Side-chain replacements in a nanobody against a Rhizobium DUF982 protein

The target is a DUF982 domain-containing protein from Rhizobium sp. Root1220.

Target sequence: MRWTAPVAIRIGKRSSEFVHGPDEAIFFLEHRWPCNKGAQFEVARRRCVEAINQLEHPETAREAFIAAADEAKVLA

Starting nanobody, numbered sequentially: EVQLQASGGGLVQAGGSLRLSCAASRSLLSLLRNGWYRQAPGKQRELVASIVGNSFTYYPDSVKGRFAISRDNAENTVYLQMNSLKPEDTAVYYCNTKDDFDNSFWGQGTQVTVSS

The predicted pose of the binder on its target:
């Protein structure tokens, strides 16, 4: 399952990374995300889980992931 | 409630291979977030493989190219194939899954010991 366009993020001092779909996004949200997780983080996590369960449109999860990345200041 | 049963650990010489198994008490079709972790004495537990759904996998650099995570939905089992084992891979290995409500479930550890 892949988004029509990837989302570019940069966490910490690492190089920018491209996130290509909700399954990959879940990995970043669970294992790489900065500490102060806010409301948009929670929405993105749920939307991405719903998308991999085929209960939500993948592009809706993409929009939520962008909002979470903006909230966390990791949108590149 | 999900119960995980990890197995397949043991003693192996450096360069050898092992395959760990993690059998789930519930269908993996509802448990799409799975991982393997390890913990050596005096160290923190660390992720060594992650799989989300059927296609996305992640490995840290220390094991990339040597370890492979996979899942068999018919057998409700997650595997960790470990090749080219090194003494620094010696640890207790744990499998983990998360349900759709973000509850984590852990298997019992299985010891992997790699002799030089």
């Amino acid at each position: 399952m892949r988004w029509t366009a990837p989302v570019a993020i940069r966490i910490g001092k690492r190089s920018s990374e491209f996130v290509h779909g909700p399954d990959e996004a879940i990995f970043f949200l669970e294992h790489r995300w900065p500490c102060n997780k806010g409301a948009q983080f929670e929405v993105a996590r749920r939307r991405c889980v719903e998308a991999i369960n085929q209960l939500e449109h993948p592009e809706t999860a993409r929009e939520a992931f962008i909002a979470a990345a903006d909230e966390a200041k990791v949108l590149a | 409630e999900v119960q995980l049963q990890a197995s397949g650990g043991g003693l192996v010489q450096a360069g050898g291979s092992l395959r760990l198994s993690c059998a789930a008490s519930r269908s993996l079709l509802s448990l799409l977030r799975n991982g393997w972790y390890r913990q050596a004495p005096g160290k923190q537990r660390e992720l060594v493989a992650s799989i989300v759904g059927n296609s996305f996998t992640y490995y840290p650099d220390s094991v990339k190219g040597r370890f492979a995570i996979s899942r068999d939905n018919a057998e409700n089992t997650v595997y960790l194939q470990m090749n080219s084992l090194k003494p620094e891979d010696t640890a207790v290995y744990y499998c983990n899954t998360k349900d759709d409500f973000d509850n984590s479930f852990w298997g019992q550890g299985t010891q992997v010991t790699v002799s030089s």

All structures and outcomes here are computed predictions, and no binding was measured.

The R33K/D100S variant shows greatly reduced predicted binding compared with its parent, the best design so far. In the parent, Arg33 of CDR1 lies against target Ile26 and forms a salt bridge with Glu30, while Asp100 of CDR3 touches target Val49 and hydrogen-bonds to Asn53. Lysine keeps the charge with less reach, and serine is shorter and neutral. The variant has no reliable pose, and either replacement could be responsible.

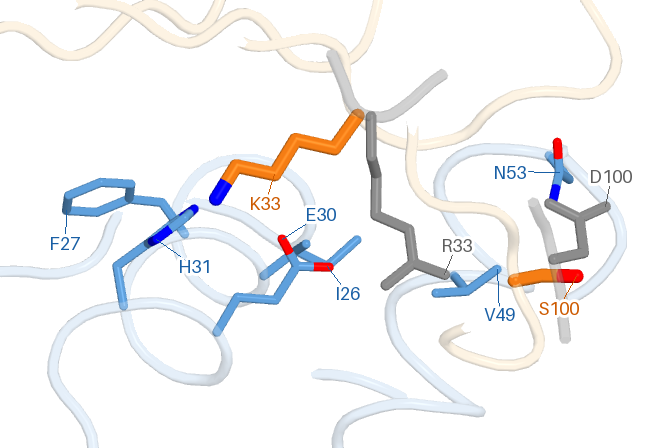
R33K/D100S on the parent's pose near target Ile26, Glu30, Val49 and Asn53, with old side chains gray, new ones orange and target residues blue. Dashes in these pictures mark polar contacts in a single prediction; the text goes by what most predictions agree on, which may be fewer bonds.

Predicted affinity following R33M turns out higher. Methionine gives up the salt bridge and the Ile26 contact, resting instead against target Glu30 and His31. Binder Leu32 trades target Ile52 for Ile26 and Val49, and binder Val52 gains target Phe27. A flexible, uncharged side chain may let the neighboring hydrophobic residues settle better. This variant becomes the parent.

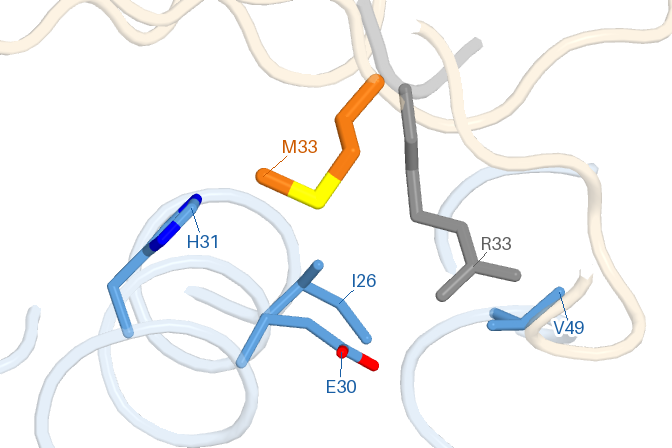
R33M with target Ile26, Glu30, His31 and Val49.

The likely effect of S55T/D102G is that binding gets much weaker. Ser55 in CDR2 hydrogen-bonds to target Asp23, and Asp102 in CDR3 pairs with target Arg45, although it also sits near the like-charged Glu30. Threonine keeps a hydroxyl but adds a branch, and glycine removes the charge. No dependable pose emerges, so the two effects cannot be separated.

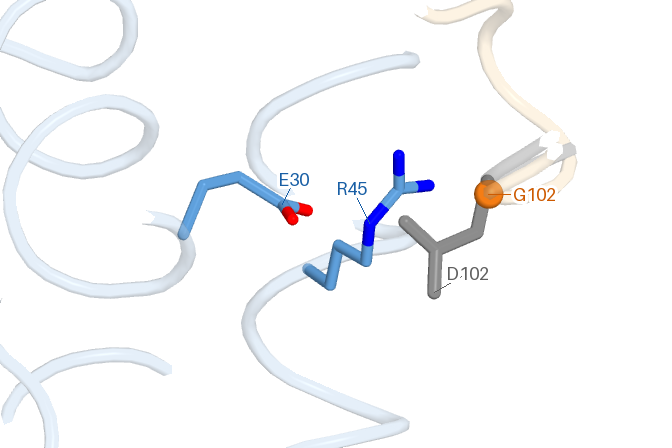
D102G on the parent's pose, with target Glu30 and Arg45.

Checked in silico, V52S looks like a major downgrade. Val52 in CDR2 nestles against target Asp23, Ile26 and Phe27. Small, polar serine is poorly suited to covering the two hydrophobic side chains, which may explain why the variant cannot be placed with confidence.

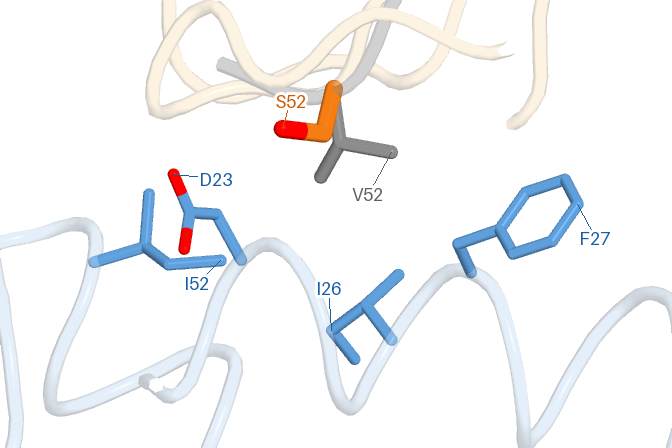
V52S on the parent's pose, with target Asp23, Ile26, Phe27 and Ile52.

The S55R/D102N variant shows sharply reduced predicted binding and no settled pose. Arginine could in principle pair with target Asp23, but it is far longer than the serine that bonds there. Asparagine keeps aspartate's shape without the charge that attracts target Arg45. Either change may matter.

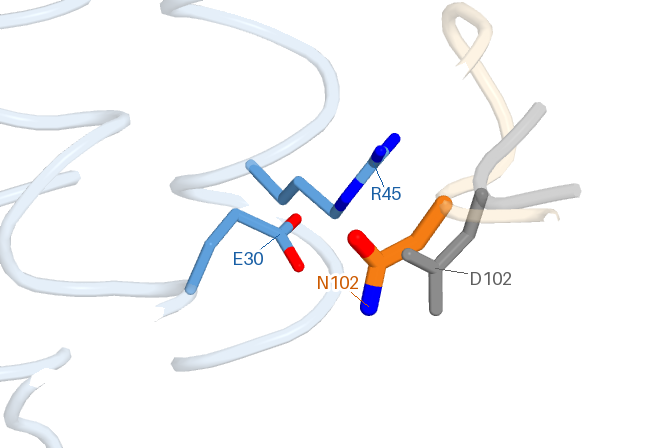
D102N on the parent's pose, with target Glu30 and Arg45.

Modelled affinity following M33V/D100S turns out lower. The shorter valine only grazes target Ile26, Glu30 and His31. Ser100 keeps a backbone hydrogen bond to target Arg45 but loses aspartate's contacts with Val49 and Asn53. Binder Ser50 gains a hydrogen bond to target His31, and binder Tyr58 settles against target Arg32, apparently without making up the loss.

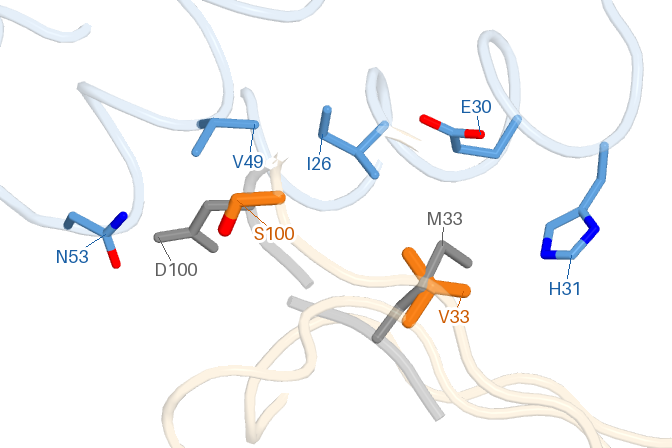
M33V/D100S with target Ile26, Glu30, His31, Val49 and Asn53.

The likely effect of N34S/G53A is that binding gets stronger. Position 34 in CDR1 has no lasting target contact before or after. In CDR2, Ala53 just brushes target Ile52, which glycine did not reach. Alanine might also stiffen the loop, but the contacts explain little of the gain. Both replacements pass into the new parent.

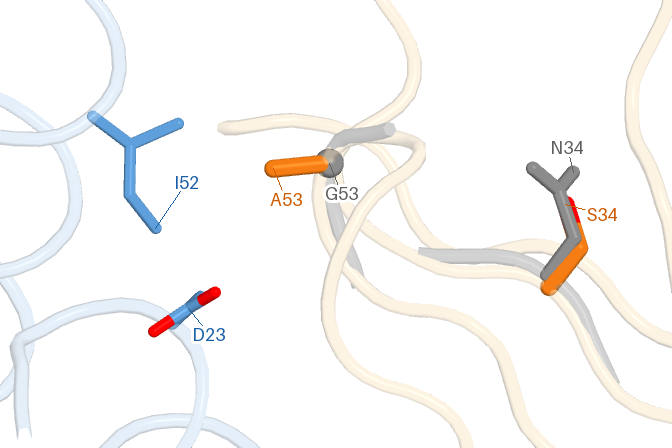
N34S/G53A with target Asp23 and Ile52.

In the computed comparison, L32W looks like a large step down. Tryptophan retains leucine's contacts with target Ile26 and Val49 and adds Glu30, but binder Asp100 loses both Val49 and its hydrogen bond to Asn53. The bulky ring probably crowds CDR3 out of position, so an added contact in one loop can cost contacts in another.

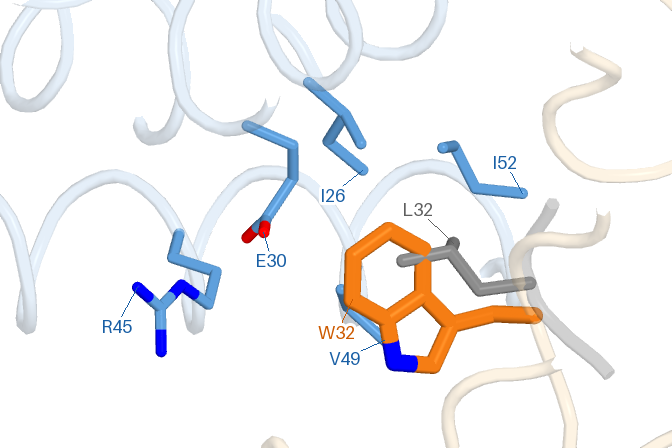
L32W with target Ile26, Glu30, Arg45, Val49 and Ile52.

The K98R/D102G variant shows much poorer predicted binding. In the parent, Lys98 of CDR3 forms a salt bridge with target Glu30, whereas Arg98 hydrogen-bonds to the backbone of target Ile52. Gly102 loses aspartate's contact with target Arg45, and framework Leu47 leaves target His31. This suggests that the binder shifts as a whole, even though position 98 keeps its charge.

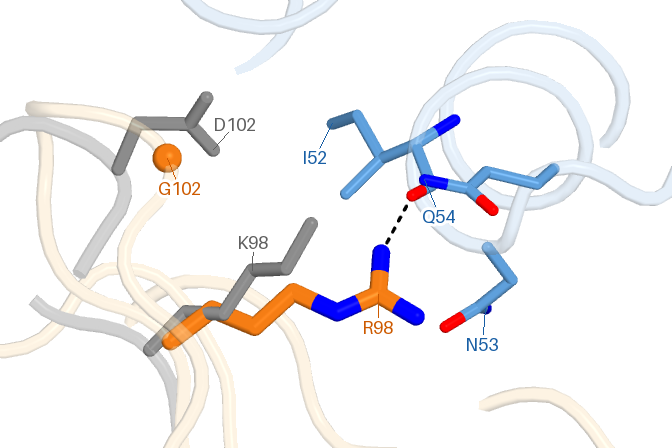
K98R/D102G, with the parent laid onto the variant's pose, near target Ile52, Asn53 and Gln54.

Predicted affinity following L29S/L31F turns out higher. Neither CDR1 position holds a steady target contact in either design, but binder Ala53 now rests firmly on target Ile52. The benefit may come indirectly through loop shape, and neither replacement can be credited alone. This variant becomes the parent.

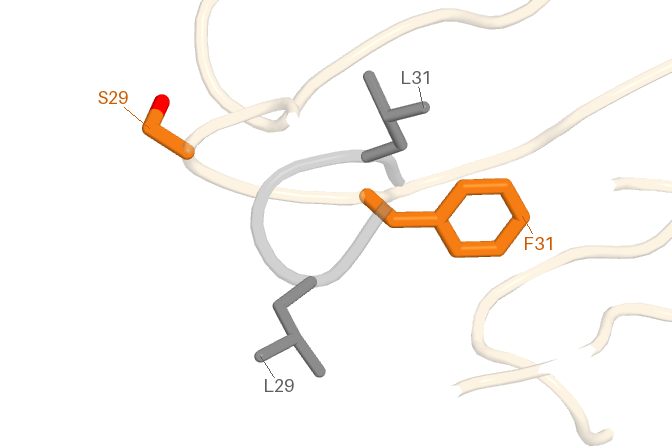
L29S/L31F, with the parent laid onto the variant's pose and no target residue close enough to draw.

The expected effect of S55Y/D100T is that binding gets far weaker. Tyr55 hardly meets target Asp23, where serine made a hydrogen bond. Thr100 still touches target Val49 but no longer bonds to Asn53, and binder Ala53 loses target Ile52. Both new side chains carry hydroxyls, yet apparently neither sits where the old bond needs it.

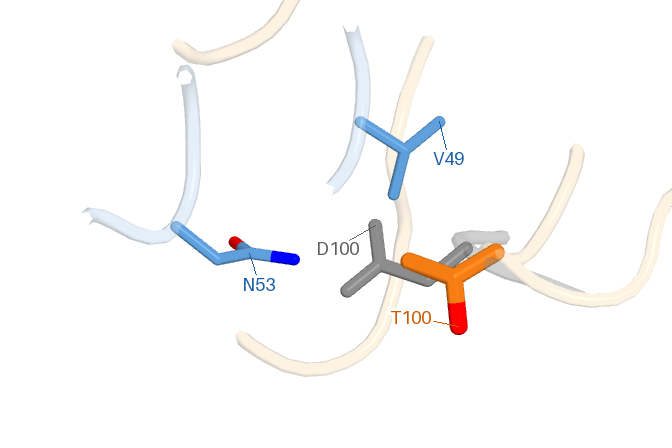
D100T with target Val49 and Asn53.

Checked in silico, L32R looks like a severe downgrade, with no trustworthy pose. Leucine sits against target Ile26 and Val49, and a long, charged side chain probably fits badly on that nonpolar patch.

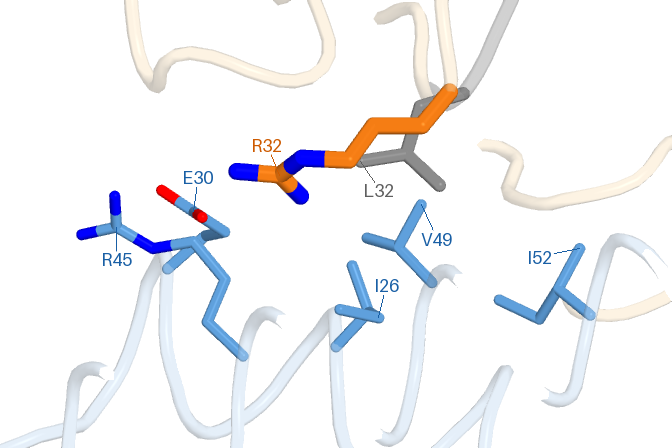
L32R on the parent's pose, with target Ile26, Glu30, Arg45, Val49 and Ile52.

The L32Y variant shows greatly reduced predicted binding and an uncertain placement. Tyrosine offers target Ile26 and Val49 a largely nonpolar surface, but as a wide, rigid ring. Together with tryptophan, it suggests that size and shape matter here as well as hydrophobicity.

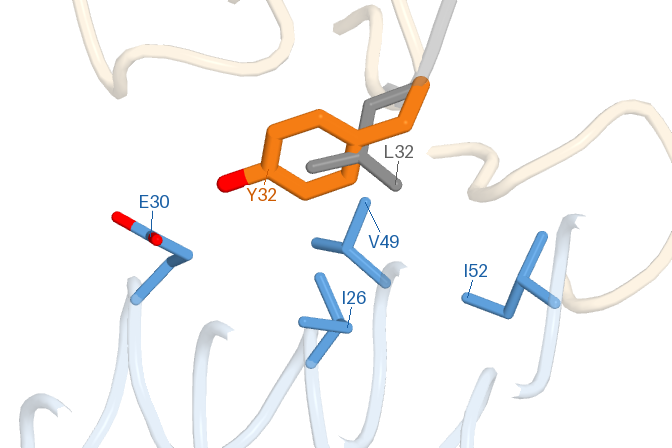
L32Y on the parent's pose, with target Ile26, Glu30, Val49 and Ile52.

Computed affinity following Y58R turns out much lower, and no convincing pose is found. Tyr58 in CDR2 lies against target Phe27 and hydrogen-bonds to target Arg32. Arginine removes the aromatic ring and would bring a positive charge toward another, both plausible reasons for the loss.

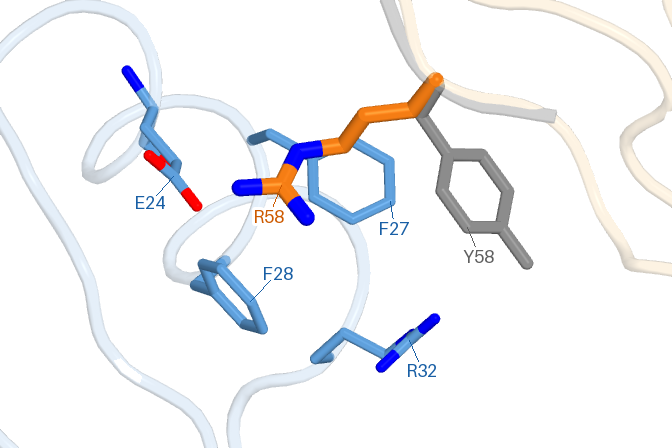
Y58R on the parent's pose, with target Glu24, Phe27, Phe28 and Arg32.

The likely effect of S55L/F56Y is that binding gets much weaker. Leucine cannot make serine's hydrogen bond to target Asp23. Phe56 in CDR2 covers target Asp23, Glu24 and Phe27, and tyrosine adds a hydroxyl that would need room and a partner. Without a reliable pose, the cause stays open.

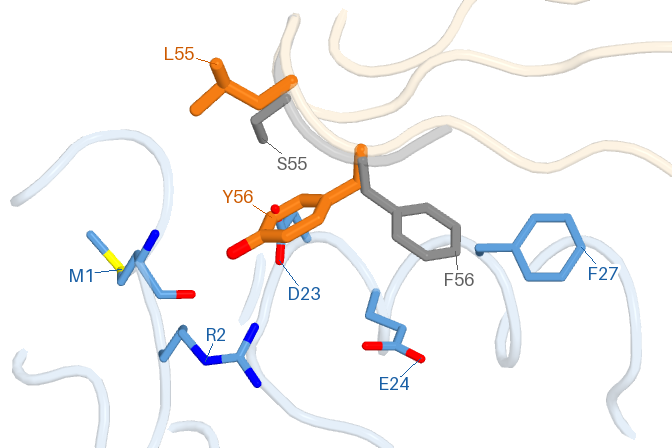
S55L/F56Y on the parent's pose, with target Met1, Arg2, Asp23, Glu24 and Phe27.

In the prediction, A53F/F56M looks like a steep downgrade, with the pose unresolved. Phenylalanine may be too large for the spot where alanine meets target Ile52, while methionine takes away the flat ring lying against target Phe27. Either could disturb CDR2.

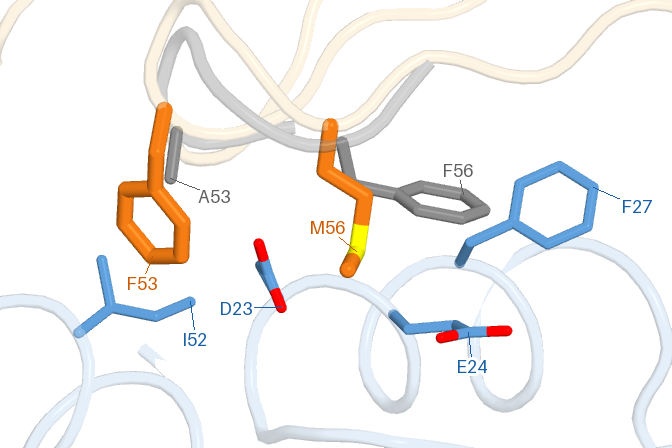
A53F/F56M on the parent's pose, with target Asp23, Glu24, Phe27 and Ile52.

The L32E/Y58R variant shows far weaker predicted binding and no dependable pose. Glutamate puts a charge where leucine meets target Ile26 and Val49, and Arg58 again removes the tyrosine that engages target Phe27 and Arg32. Y58R is heavily penalized by itself, so this pair says little about glutamate alone.

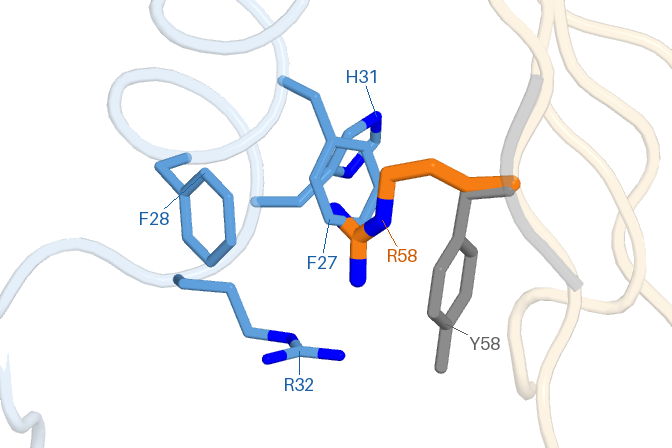
Y58R on the parent's pose, with target Phe27, Phe28, His31 and Arg32.

The best design overall carries L29S/L31F/R33M/N34S/G53A. It is predicted to bind far better than the starting nanobody, with moderate confidence in the modelled interface.

Final sequence: EVQLQASGGGLVQAGGSLRLSCAASRSLSSFLMSGWYRQAPGKQRELVASIVANSFTYYPDSVKGRFAISRDNAENTVYLQMNSLKPEDTAVYYCNTKDDFDNSFWGQGTQVTVSS

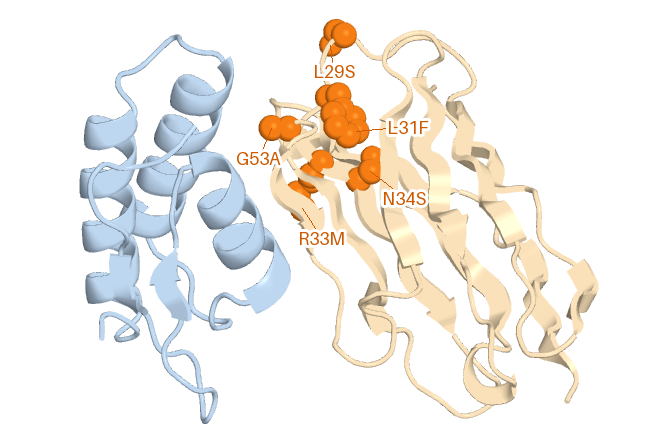
The final complex, with the target pale blue, the binder pale orange and side chains that differ from the start as orange spheres.

On this helical target surface, the predictions favor closely fitted hydrophobic side chains. Binder Leu32 covers target Ile26 and Val49, binder Val52 covers Ile26 and Phe27, and the rings of binder Phe56 and Tyr58 also meet Phe27. Methionine is preferred to arginine at binder position 33, beside target Glu30 and His31, and a small alanine at 53 reaches target Ile52.

The favored design also keeps its polar pairs: binder Ser55 with target Asp23, Tyr58 with Arg32, Lys98 with Glu30, Asp100 with Asn53 and Asp102 with Arg45. Positions 55, 56, 98, 100 and 102 are replaced only alongside others, so their individual importance is less certain. The clearest things to avoid are a large ring or arginine at binder position 32, serine at 52 and arginine at 58. The predictions leave more freedom at the edges of the interface, where replacements at 29, 31 and 34 accompany gains without steady target contacts of their own.